# Design review: an antibody Fv against the bovine CARD19 CARD domain

The binder covers a mostly helical surface on the CARD domain of bovine caspase recruitment domain-containing protein 19, where hydrophobic patches lie among charged side chains and adjoining loops. All structures and binding effects described here are computed, and none is an experimental measurement.

Target: DRLVQDTPFLTSLGRLSEQQVDRIILQLNRYYPQILSNKDAEKFRNPKLSLRVRLCDLLGHLQRSGERDCQEFYRALYIHAQPLHSCLPSRH

Starting design: VH: EVQLVESGGGLVQPGRSLRLSCTASGFTFSDYDFDWVRQAPGKGLEWVAEIEAGGEDVHTEYAESVKGRFTISRDDSKSIVYLQMNSLRTEDTALYYCTRMYVITINFILTAYMDVWGKGTTVTVSS VL: DIQMTQSPSSVSASVGDRVTITCRASQSVRTLLNWYQQKPGKAPKLLIYKASNLYSGVPSRFSGSGSGTDFTLTISSLQPEDFASYFCQQTAYSEKTFGGGTKVEME

Here is the predicted structure of the unmutated complex.
Amino acid sequence: DRLVQDTPFLTSLGRLSEQQVDRIILQLNRYYPQILSNKDAEKFRNPKLSLRVRLCDLLGHLQRSGERDCQEFYRALYIHAQPLHSCLPSRH
Amino acid sequence: EVQLVESGGGLVQPGRSLRLSCTASGFTFSDYDFDWVRQAPGKGLEWVAEIEAGGEDVHTEYAESVKGRFTISRDDSKSIVYLQMNSLRTEDTALYYCTRMYVITINFILTAYMDVWGKGTTVTVSS
Amino acid sequence: DIQMTQSPSSVSASVGDRVTITCRASQSVRTLLNWYQQKPGKAPKLLIYKASNLYSGVPSRFSGSGSGTDFTLTISSLQPEDFASYFCQQTAYSEKTFGGGTKVEME
Repeated sequence: DRLVQDTPFLTSLGRLSEQQVDRIILQLNRYYPQILSNKDAEKFRNPKLSLRVRLCDLLGHLQRSGERDCQEFYRALYIHAQPLHSCLPSRH
Repeated sequence: EVQLVESGGGLVQPGRSLRLSCTASGFTFSDYDFDWVRQAPGKGLEWVAEIEAGGEDVHTEYAESVKGRFTISRDDSKSIVYLQMNSLRTEDTALYYCTRMYVITINFILTAYMDVWGKGTTVTVSS
Repeated sequence: DIQMTQSPSSVSASVGDRVTITCRASQSVRTLLNWYQQKPGKAPKLLIYKASNLYSGVPSRFSGSGSGTDFTLTISSLQPEDFASYFCQQTAYSEKTFGGGTKVEME
């Protein structure tokens, strides 16, 4: 699966900033189609947990939700972190 | 040959500043996070600060006891981690270790640990 | 702030003894808990990561268990080189907090 392949890349080397992750979560929560419920969005934005832990939680949740939710994540990644999107292991 | 070497410790009066350096060798510096951990004489380990990989102004975190006084930074071109310590207090007296944090995610499960430690540099804050 | 409480703070034991050290977190740290060993005058070294995984080169007499808030480190048959201090550390939260340590000393 694309997200399984891409997760080690996405969660390492500071590739996604706190800001970028917040913007991705906001898009998935607040824009059509709503991928993340308000409850899930709050869970993945808990500032006490490290960013890497929150990102792992988010990506694992999306994987379990199905391929359409994963596709919306990649759309959000393209919008908020385009250079990173172009370097994804799954695109090679 | 993987190595971290701390320097810059010394004896200083309360209220003064010091900058610690941690020089790394034997591995790709830019791939790793780095932390400072201190140990007061006869006491346990206290996590102080972390700087993540990803460039000069990447994510940093601080222990509450040092927040606002200490600044961690890195220079990837020189493979050096710094700890700028301002407004030093007697309770900052400790041996300061530089550590390398290994972080990896497999199947959405995070692994993170400190796999390389320096020998430490001693900071004594005394009037 | 997350607190990490180790017990006991020290234990006196003999070579061959089974030694159990506990670490309790004030909030769940999942399985993101490491154990380190520190001998006098030396830097710490990693023993166990992610609660139960033995780091490369660490003897099999060391084992770890637990998840959530309660964790144990067990030394099944204490050896002379195991007299040292042991520290747990959580990595689930932004602050990478250590426990207070447990000193294992010769009886």

Numbering is sequential along each chain. Binder residues carry a VH or VL label, and unlabelled residues are the target's.

Initially, target Arg52 forms salt bridges with VH Asp33 and VH Glu52, flanked by VH Val103 and VH Leu110. In CDR-H3, VH Phe108 rests against Leu3, Val4, Thr7, Leu59, Gly60 and Gln63, while VH Thr105 hydrogen-bonds to Thr11. CDR-L3 makes backbone hydrogen bonds with Lys48 and Ser50, and VL Arg30 pairs with Asp57. Each mutant is built on and compared with the baseline, the best design so far.

## 1. VH 54 and 103

Tyrosine in place of VH Gly54 and aspartate in place of VH Val103 are predicted to diminish binding greatly. The aspartate forms a salt bridge with Arg52, but VH Asp33 and VH Glu52 lose theirs, and the tyrosine finds no stable partner. The added acid may compete with those already present.

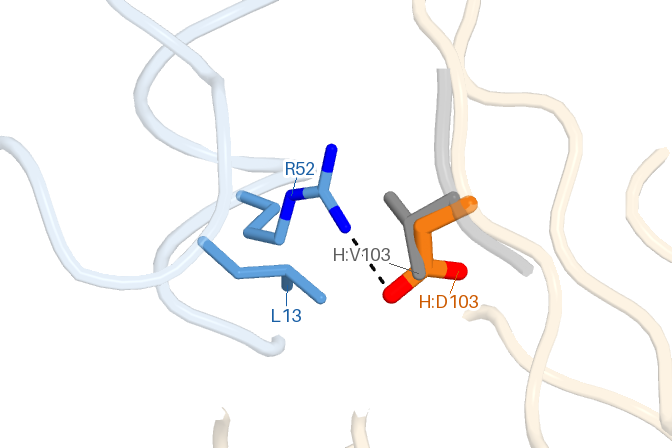
Aspartate in place of VH Val103 near target Leu13 and Arg52, with the old side chain gray, the new one orange and target residues blue. These views use one predicted model apiece and draw its polar contacts as dashes; the text follows the consensus of the predictions, so the two can differ.

## 2. VH 59 and VL 94

With asparagine in place of VH His59 and glutamate in place of VL Ser94, predicted binding is about the same. The asparagine only grazes the target. The glutamate gains a salt bridge with Arg54 but sits near Glu18, so attraction and repulsion may cancel. Neither swap is kept.

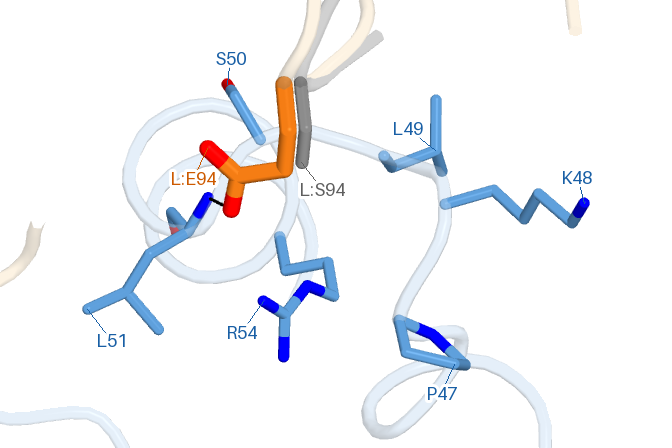
Glutamate in place of VL Ser94, with target Pro47 through Leu51 and Arg54.

## 3. VH 52, 105 and 108, VL 32

This mutant has aspartate in place of VH Glu52, tryptophan in place of VH Thr105, valine in place of VH Phe108 and methionine in place of VL Leu32. It is expected to hurt badly. No reliable bound arrangement emerges, though losing both the threonine hydroxyl and the phenyl ring is a plausible cause.

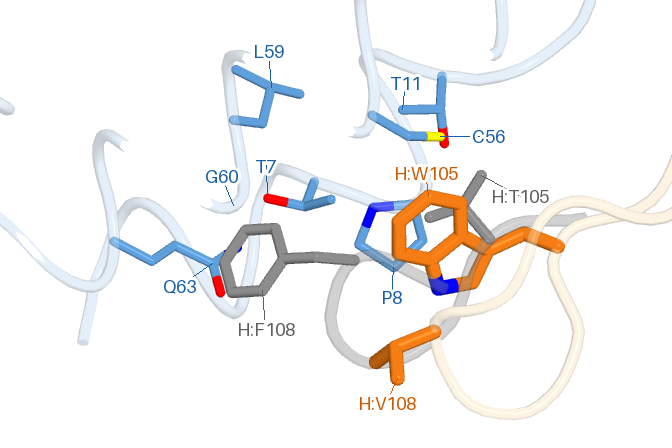
Tryptophan in place of VH Thr105 and valine in place of VH Phe108, near target Thr7, Thr11 and Leu59.

## 4. VH 31, 107 and 112, VL 96

Arginine in place of VH Asp31, phenylalanine in place of VH Asn107, and leucine in place of both VH Ala112 and VL Lys96 are predicted to diminish binding. VH Phe107 meets Val4, while VH Leu112 and VH Glu50 engage Arg52. However, VH Ala53 leaves Leu13 and VH Glu61 approaches the like-charged Glu18, which may outweigh those gains.

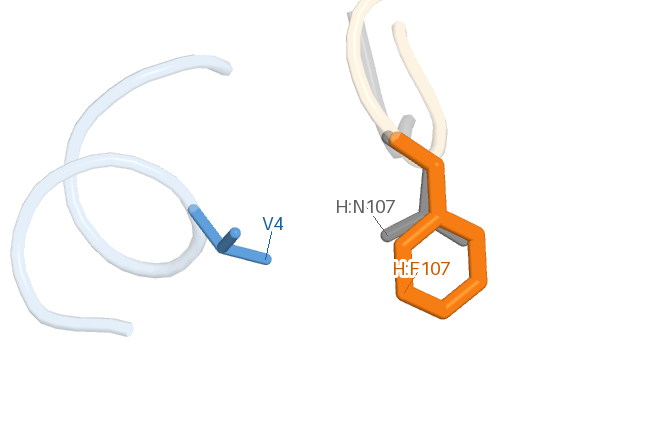
Phenylalanine in place of VH Asn107, beside target Val4.

## 5. VH 31, 105 and 108, VL 92

Tryptophan in place of both VH Asp31 and VL Ala92, leucine in place of VH Thr105 and isoleucine in place of VH Phe108 are expected to hurt severely. The complex is too uncertain to interpret. On chemistry alone, leucine cannot supply the side-chain hydrogen bond to Thr11, and isoleucine lacks phenylalanine's broad face.

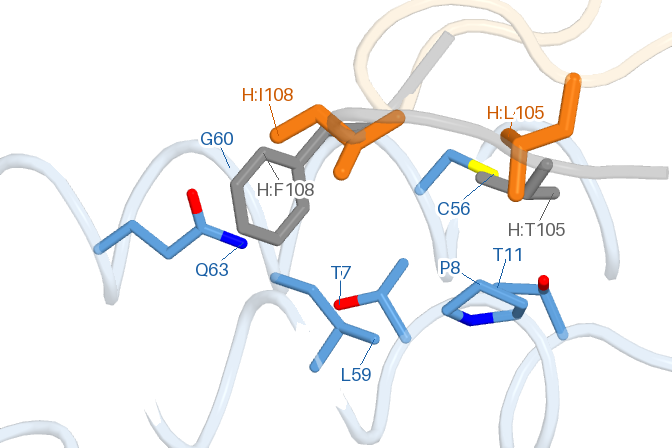
Isoleucine in place of VH Phe108 and leucine in place of VH Thr105, near target Thr7, Thr11 and Leu59.

## 6. VH 110 and VL 93

Glutamate in place of VH Leu110 and glycine in place of VL Tyr93 leave predicted binding roughly level. The glutamate lies against Arg52 without a salt bridge, packing on Lys48, Leu49 and Cys56 fades, and VH Thr105 loses its hydrogen bond. New contacts, including VL Gln27 with Asn46, may compensate. The baseline stands.

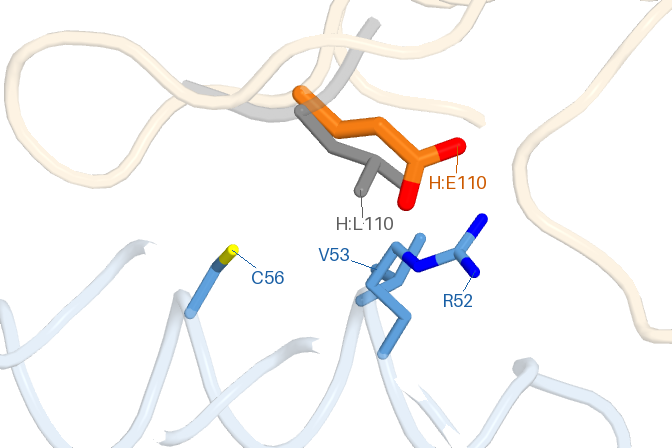
Glutamate in place of VH Leu110, with target Arg52, Val53 and Cys56.

## 7. VH 103 and 108

Putting glutamate in place of both VH Val103 and VH Phe108 is predicted to diminish binding sharply. The binder cannot be placed with confidence. Burying a charge among Leu3, Val4 and Leu59 would probably be costly, but either swap could contribute.

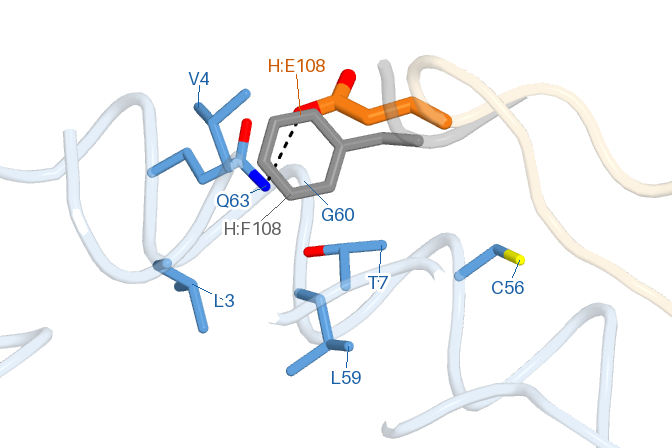
Glutamate in place of VH Phe108, near target Leu3, Val4 and Leu59.

## 8. VH 31, 53 and 105, VL 93

Methionine in place of both VH Asp31 and VH Thr105 joins tyrosine in place of VH Ala53 and aspartate in place of VL Tyr93. Together they are expected to hurt greatly. No dependable pose results, perhaps because the larger side chains cannot fit where small ones meet Leu13 and Thr11.

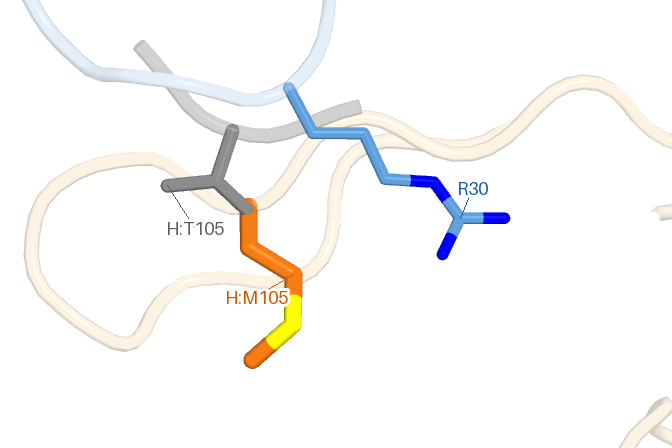
Methionine in place of VH Thr105, with target Arg30 and the old binder overlaid on the new pose.

## 9. VH 30, 31, 33 and 110

Valine in place of VH Ser30, leucine in place of VH Asp31, tryptophan in place of VH Asp33 and isoleucine in place of VH Leu110 are predicted to diminish binding steeply. The binder's placement is uncertain. Trading an acidic partner of Arg52 for a bulky ring is one possible cause.

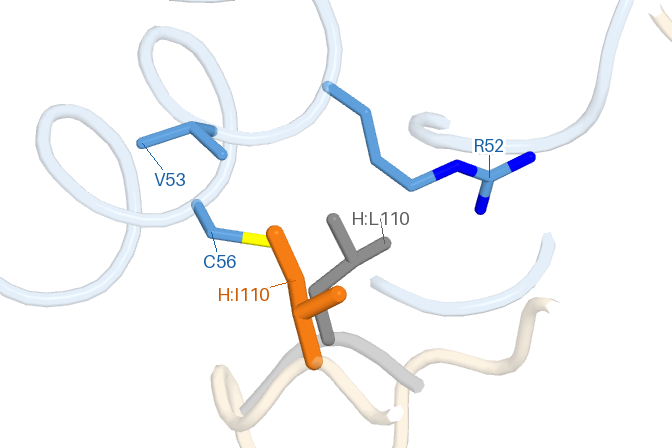
Isoleucine in place of VH Leu110, with target Arg52, Val53 and Cys56.

## 10. VH 33 and 108

A mutant with glutamate in place of VH Asp33 and methionine in place of VH Phe108 is expected to hurt binding badly. The longer acid still pairs with Arg52, but VH Glu52 no longer does, and VH Ala53 leaves Leu13. Methionine keeps the ring's partners except Gly60. These modest shifts explain little of so large a drop, suggesting that exact shape matters.

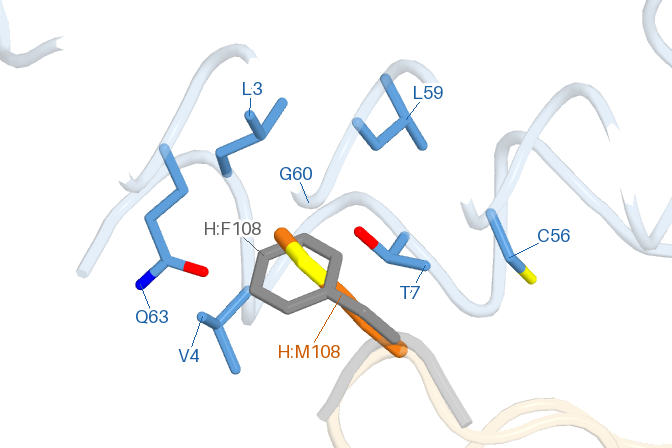
Methionine in place of VH Phe108, near target Leu3, Leu59 and Gly60.

## 11. VH 52 and VL 93

Glutamine in place of VH Glu52 and phenylalanine in place of VL Tyr93 are predicted to boost binding, and both enter the baseline. The CDR-H2 glutamine stays against Arg52 without the salt bridge, while the CDR-L3 ring still covers Lys48 and Leu49. No added contact explains the gain. Shedding water may cost less without the charge and the hydroxyl.

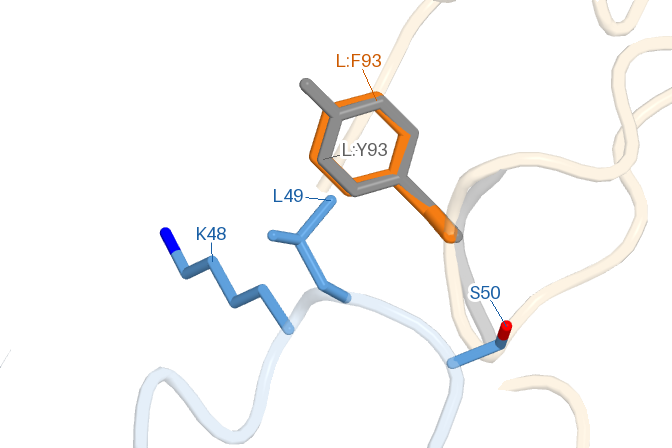
Phenylalanine in place of VL Tyr93, with target Lys48, Leu49 and Ser50.

## 12. VH 52 and 57

With arginine in place of VH Gln52 and glutamate in place of VH Asp57, little change in binding is expected. The arginine brings positive charge close to target Arg52. New links from VH Glu56 to Gln20 and VL Asp1 to Lys48 may offset that repulsion. Both swaps are dropped.

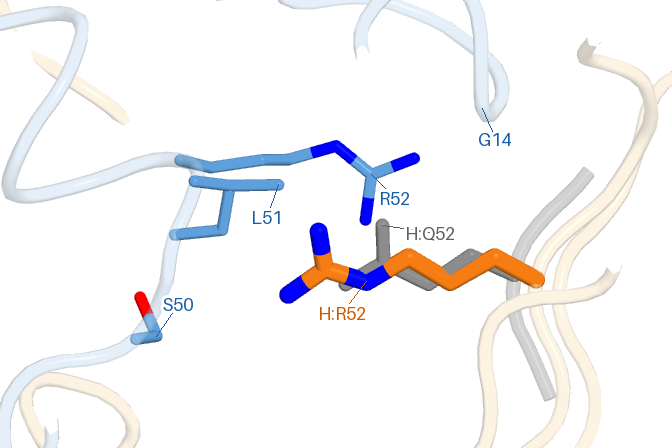
Arginine in place of VH Gln52, near target Gly14, Leu51 and Arg52.

## 13. VH 58 and 104, VL 91 and 92

Proline in place of VH Val58, methionine in place of VH Ile104, isoleucine in place of VL Thr91 and histidine in place of VL Ala92 are expected to help slightly. All are carried forward. Only the histidine makes substantial contact, reaching Leu49 while retaining the backbone bond to Ser50. VH Leu110 gains Val53 and VL Phe93 releases Lys48, so the benefit may reflect a small net gain in packing.

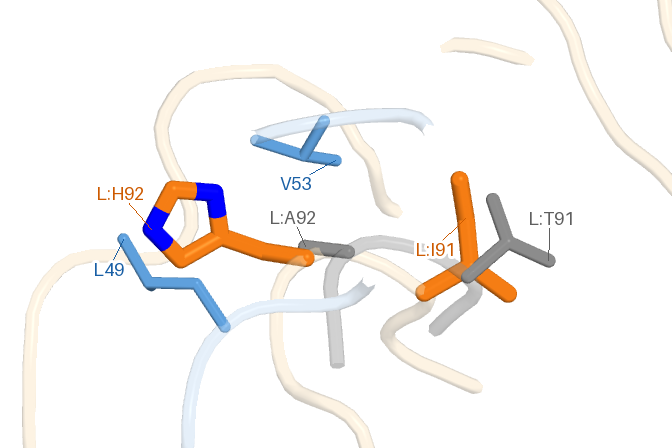
Histidine in place of VL Ala92 and isoleucine in place of VL Thr91, with target Leu49 and Val53.

## 14. VH 54 and 102

Alanine in place of VH Gly54 and valine in place of VH Tyr102 make no clear difference to predicted binding. Alanine, like glycine, merely brushes Leu13 and Gly14, and neither residue at VH 102 holds the target. The baseline is unchanged.

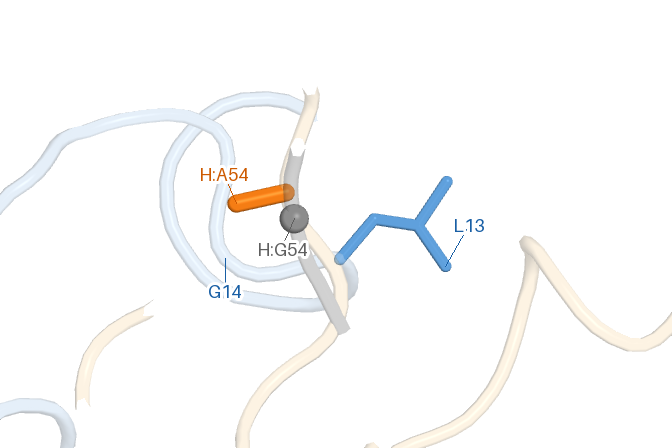
Alanine in place of VH Gly54, beside target Leu13 and Gly14.

## 15. VH 53 and 105

Phenylalanine in place of VH Ala53, combined with leucine in place of VH Thr105, is predicted to diminish binding greatly. Both still touch the target, but the backbone hydrogen bond to Gly14 and the hydrogen bond to Thr11 disappear. VH Leu110 also loses Val53 and Cys56, suggesting that the extra bulk unseats the loops.

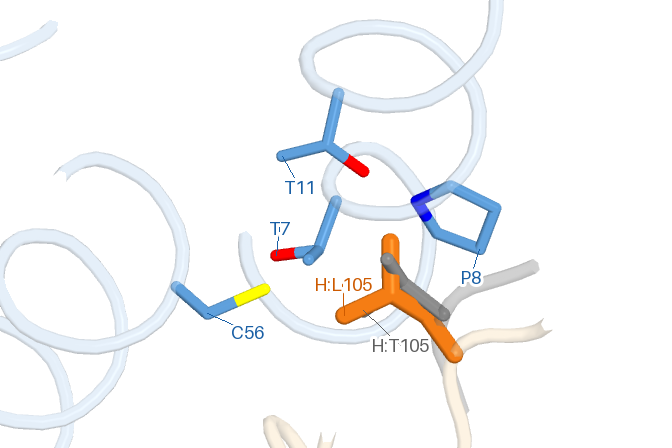
Leucine in place of VH Thr105, near target Thr7, Thr11 and Cys56.

## 16. VH 59 and VL 92

Tyrosine in place of VH His59 and leucine in place of VL His92 are expected to be about neutral, and neither is adopted. The tyrosine adds a hydrogen bond to Arg54 and the leucine reaches Val53. VH Leu110 gives up Val53 and Cys56, possibly cancelling the benefit.

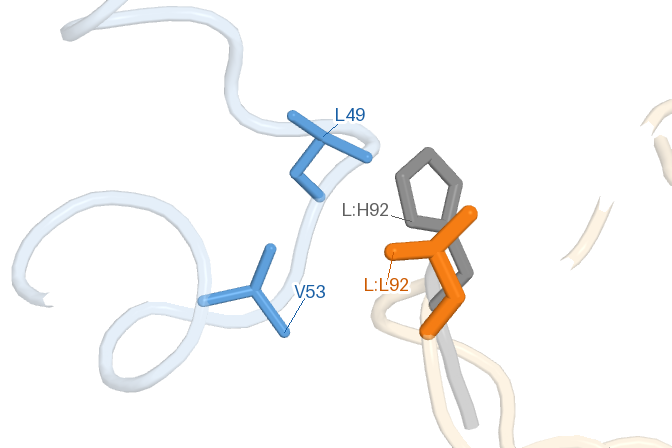
Leucine in place of VL His92, with target Leu49 and Val53.

## 17. VL 92 and 96

Tyrosine in place of VL His92 and leucine in place of VL Lys96 are predicted to boost binding, giving a new baseline. The tyrosine spans Leu49 and Val53. Although some VH packing is lost, VH Glu50 gains a salt bridge with Arg52, and VH Asp33 gains one with Arg15. Removing the lysine may free VH Glu50, since that bridge also accompanies VL Leu96 in mutant 4. That mutant fares worse, however, and neither swap is tested alone.

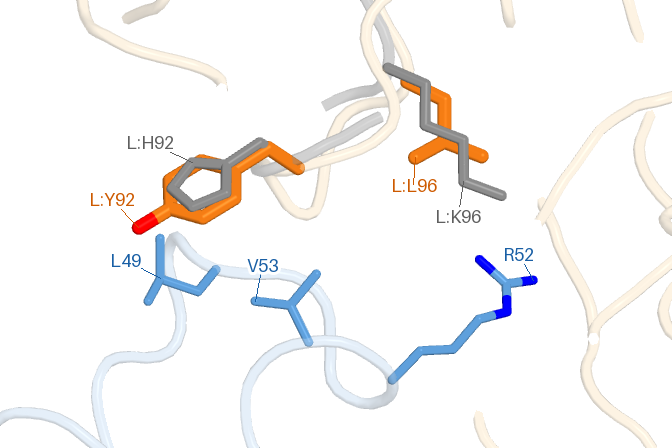
Tyrosine in place of VL His92 and leucine in place of VL Lys96, with target Leu49, Arg52 and Val53.

## The resulting design

Mutant 17 is the overall best and is predicted to bind far better than the start. It carries VH Gln52, VH Pro58, VH Met104, VL Ile91, VL Tyr92, VL Phe93 and VL Leu96.

Final design: VH: EVQLVESGGGLVQPGRSLRLSCTASGFTFSDYDFDWVRQAPGKGLEWVAEIQAGGEDPHTEYAESVKGRFTISRDDSKSIVYLQMNSLRTEDTALYYCTRMYVMTINFILTAYMDVWGKGTTVTVSS VL: DIQMTQSPSSVSASVGDRVTITCRASQSVRTLLNWYQQKPGKAPKLLIYKASNLYSGVPSRFSGSGSGTDFTLTISSLQPEDFASYFCQQIYFSELTFGGGTKVEME

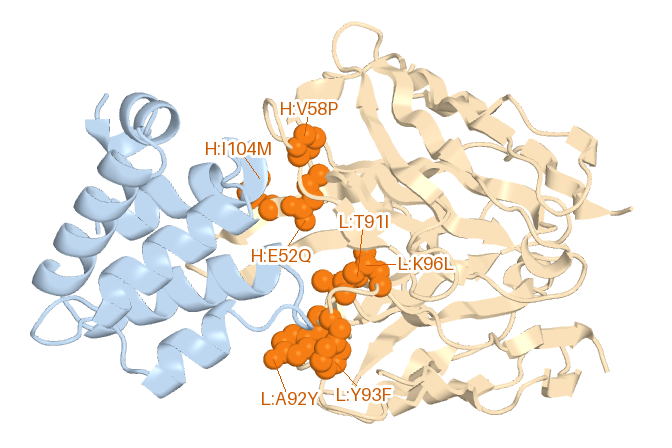
The whole final complex, with the target pale blue, the binder pale orange and side chains that differ from the start as orange spheres.

## What this target wants

Around target Arg52, the predictions favor the acids VH Asp33 and VH Glu50, with nonpolar packing from VH Val103 and VH Leu110, although the latter position tolerates glutamate. VH 52 need not be acidic, and glutamine there hydrogen-bonds to Arg15 in the final model.

On the helices, they favor the aromatic VH Phe108 against the Leu3, Val4 and Leu59 patch, and the small, polar VH Thr105 beside Thr11. A compact VH Ala53 appears to suit the stretch from Leu13 to Arg15. Along Lys48 to Ser50, they favor backbone hydrogen bonds from CDR-L3, with aromatic rings at VL 92 and VL 93 over Leu49 and an uncharged VL 96.

The predictions argue against bulk at VH 53 or VH 105, acid at VH 103, and replacing VH Asp33 or VH Phe108. Every mutant with such a swap is expected to bind far worse, though each also carries other swaps, so the individual costs remain inferences.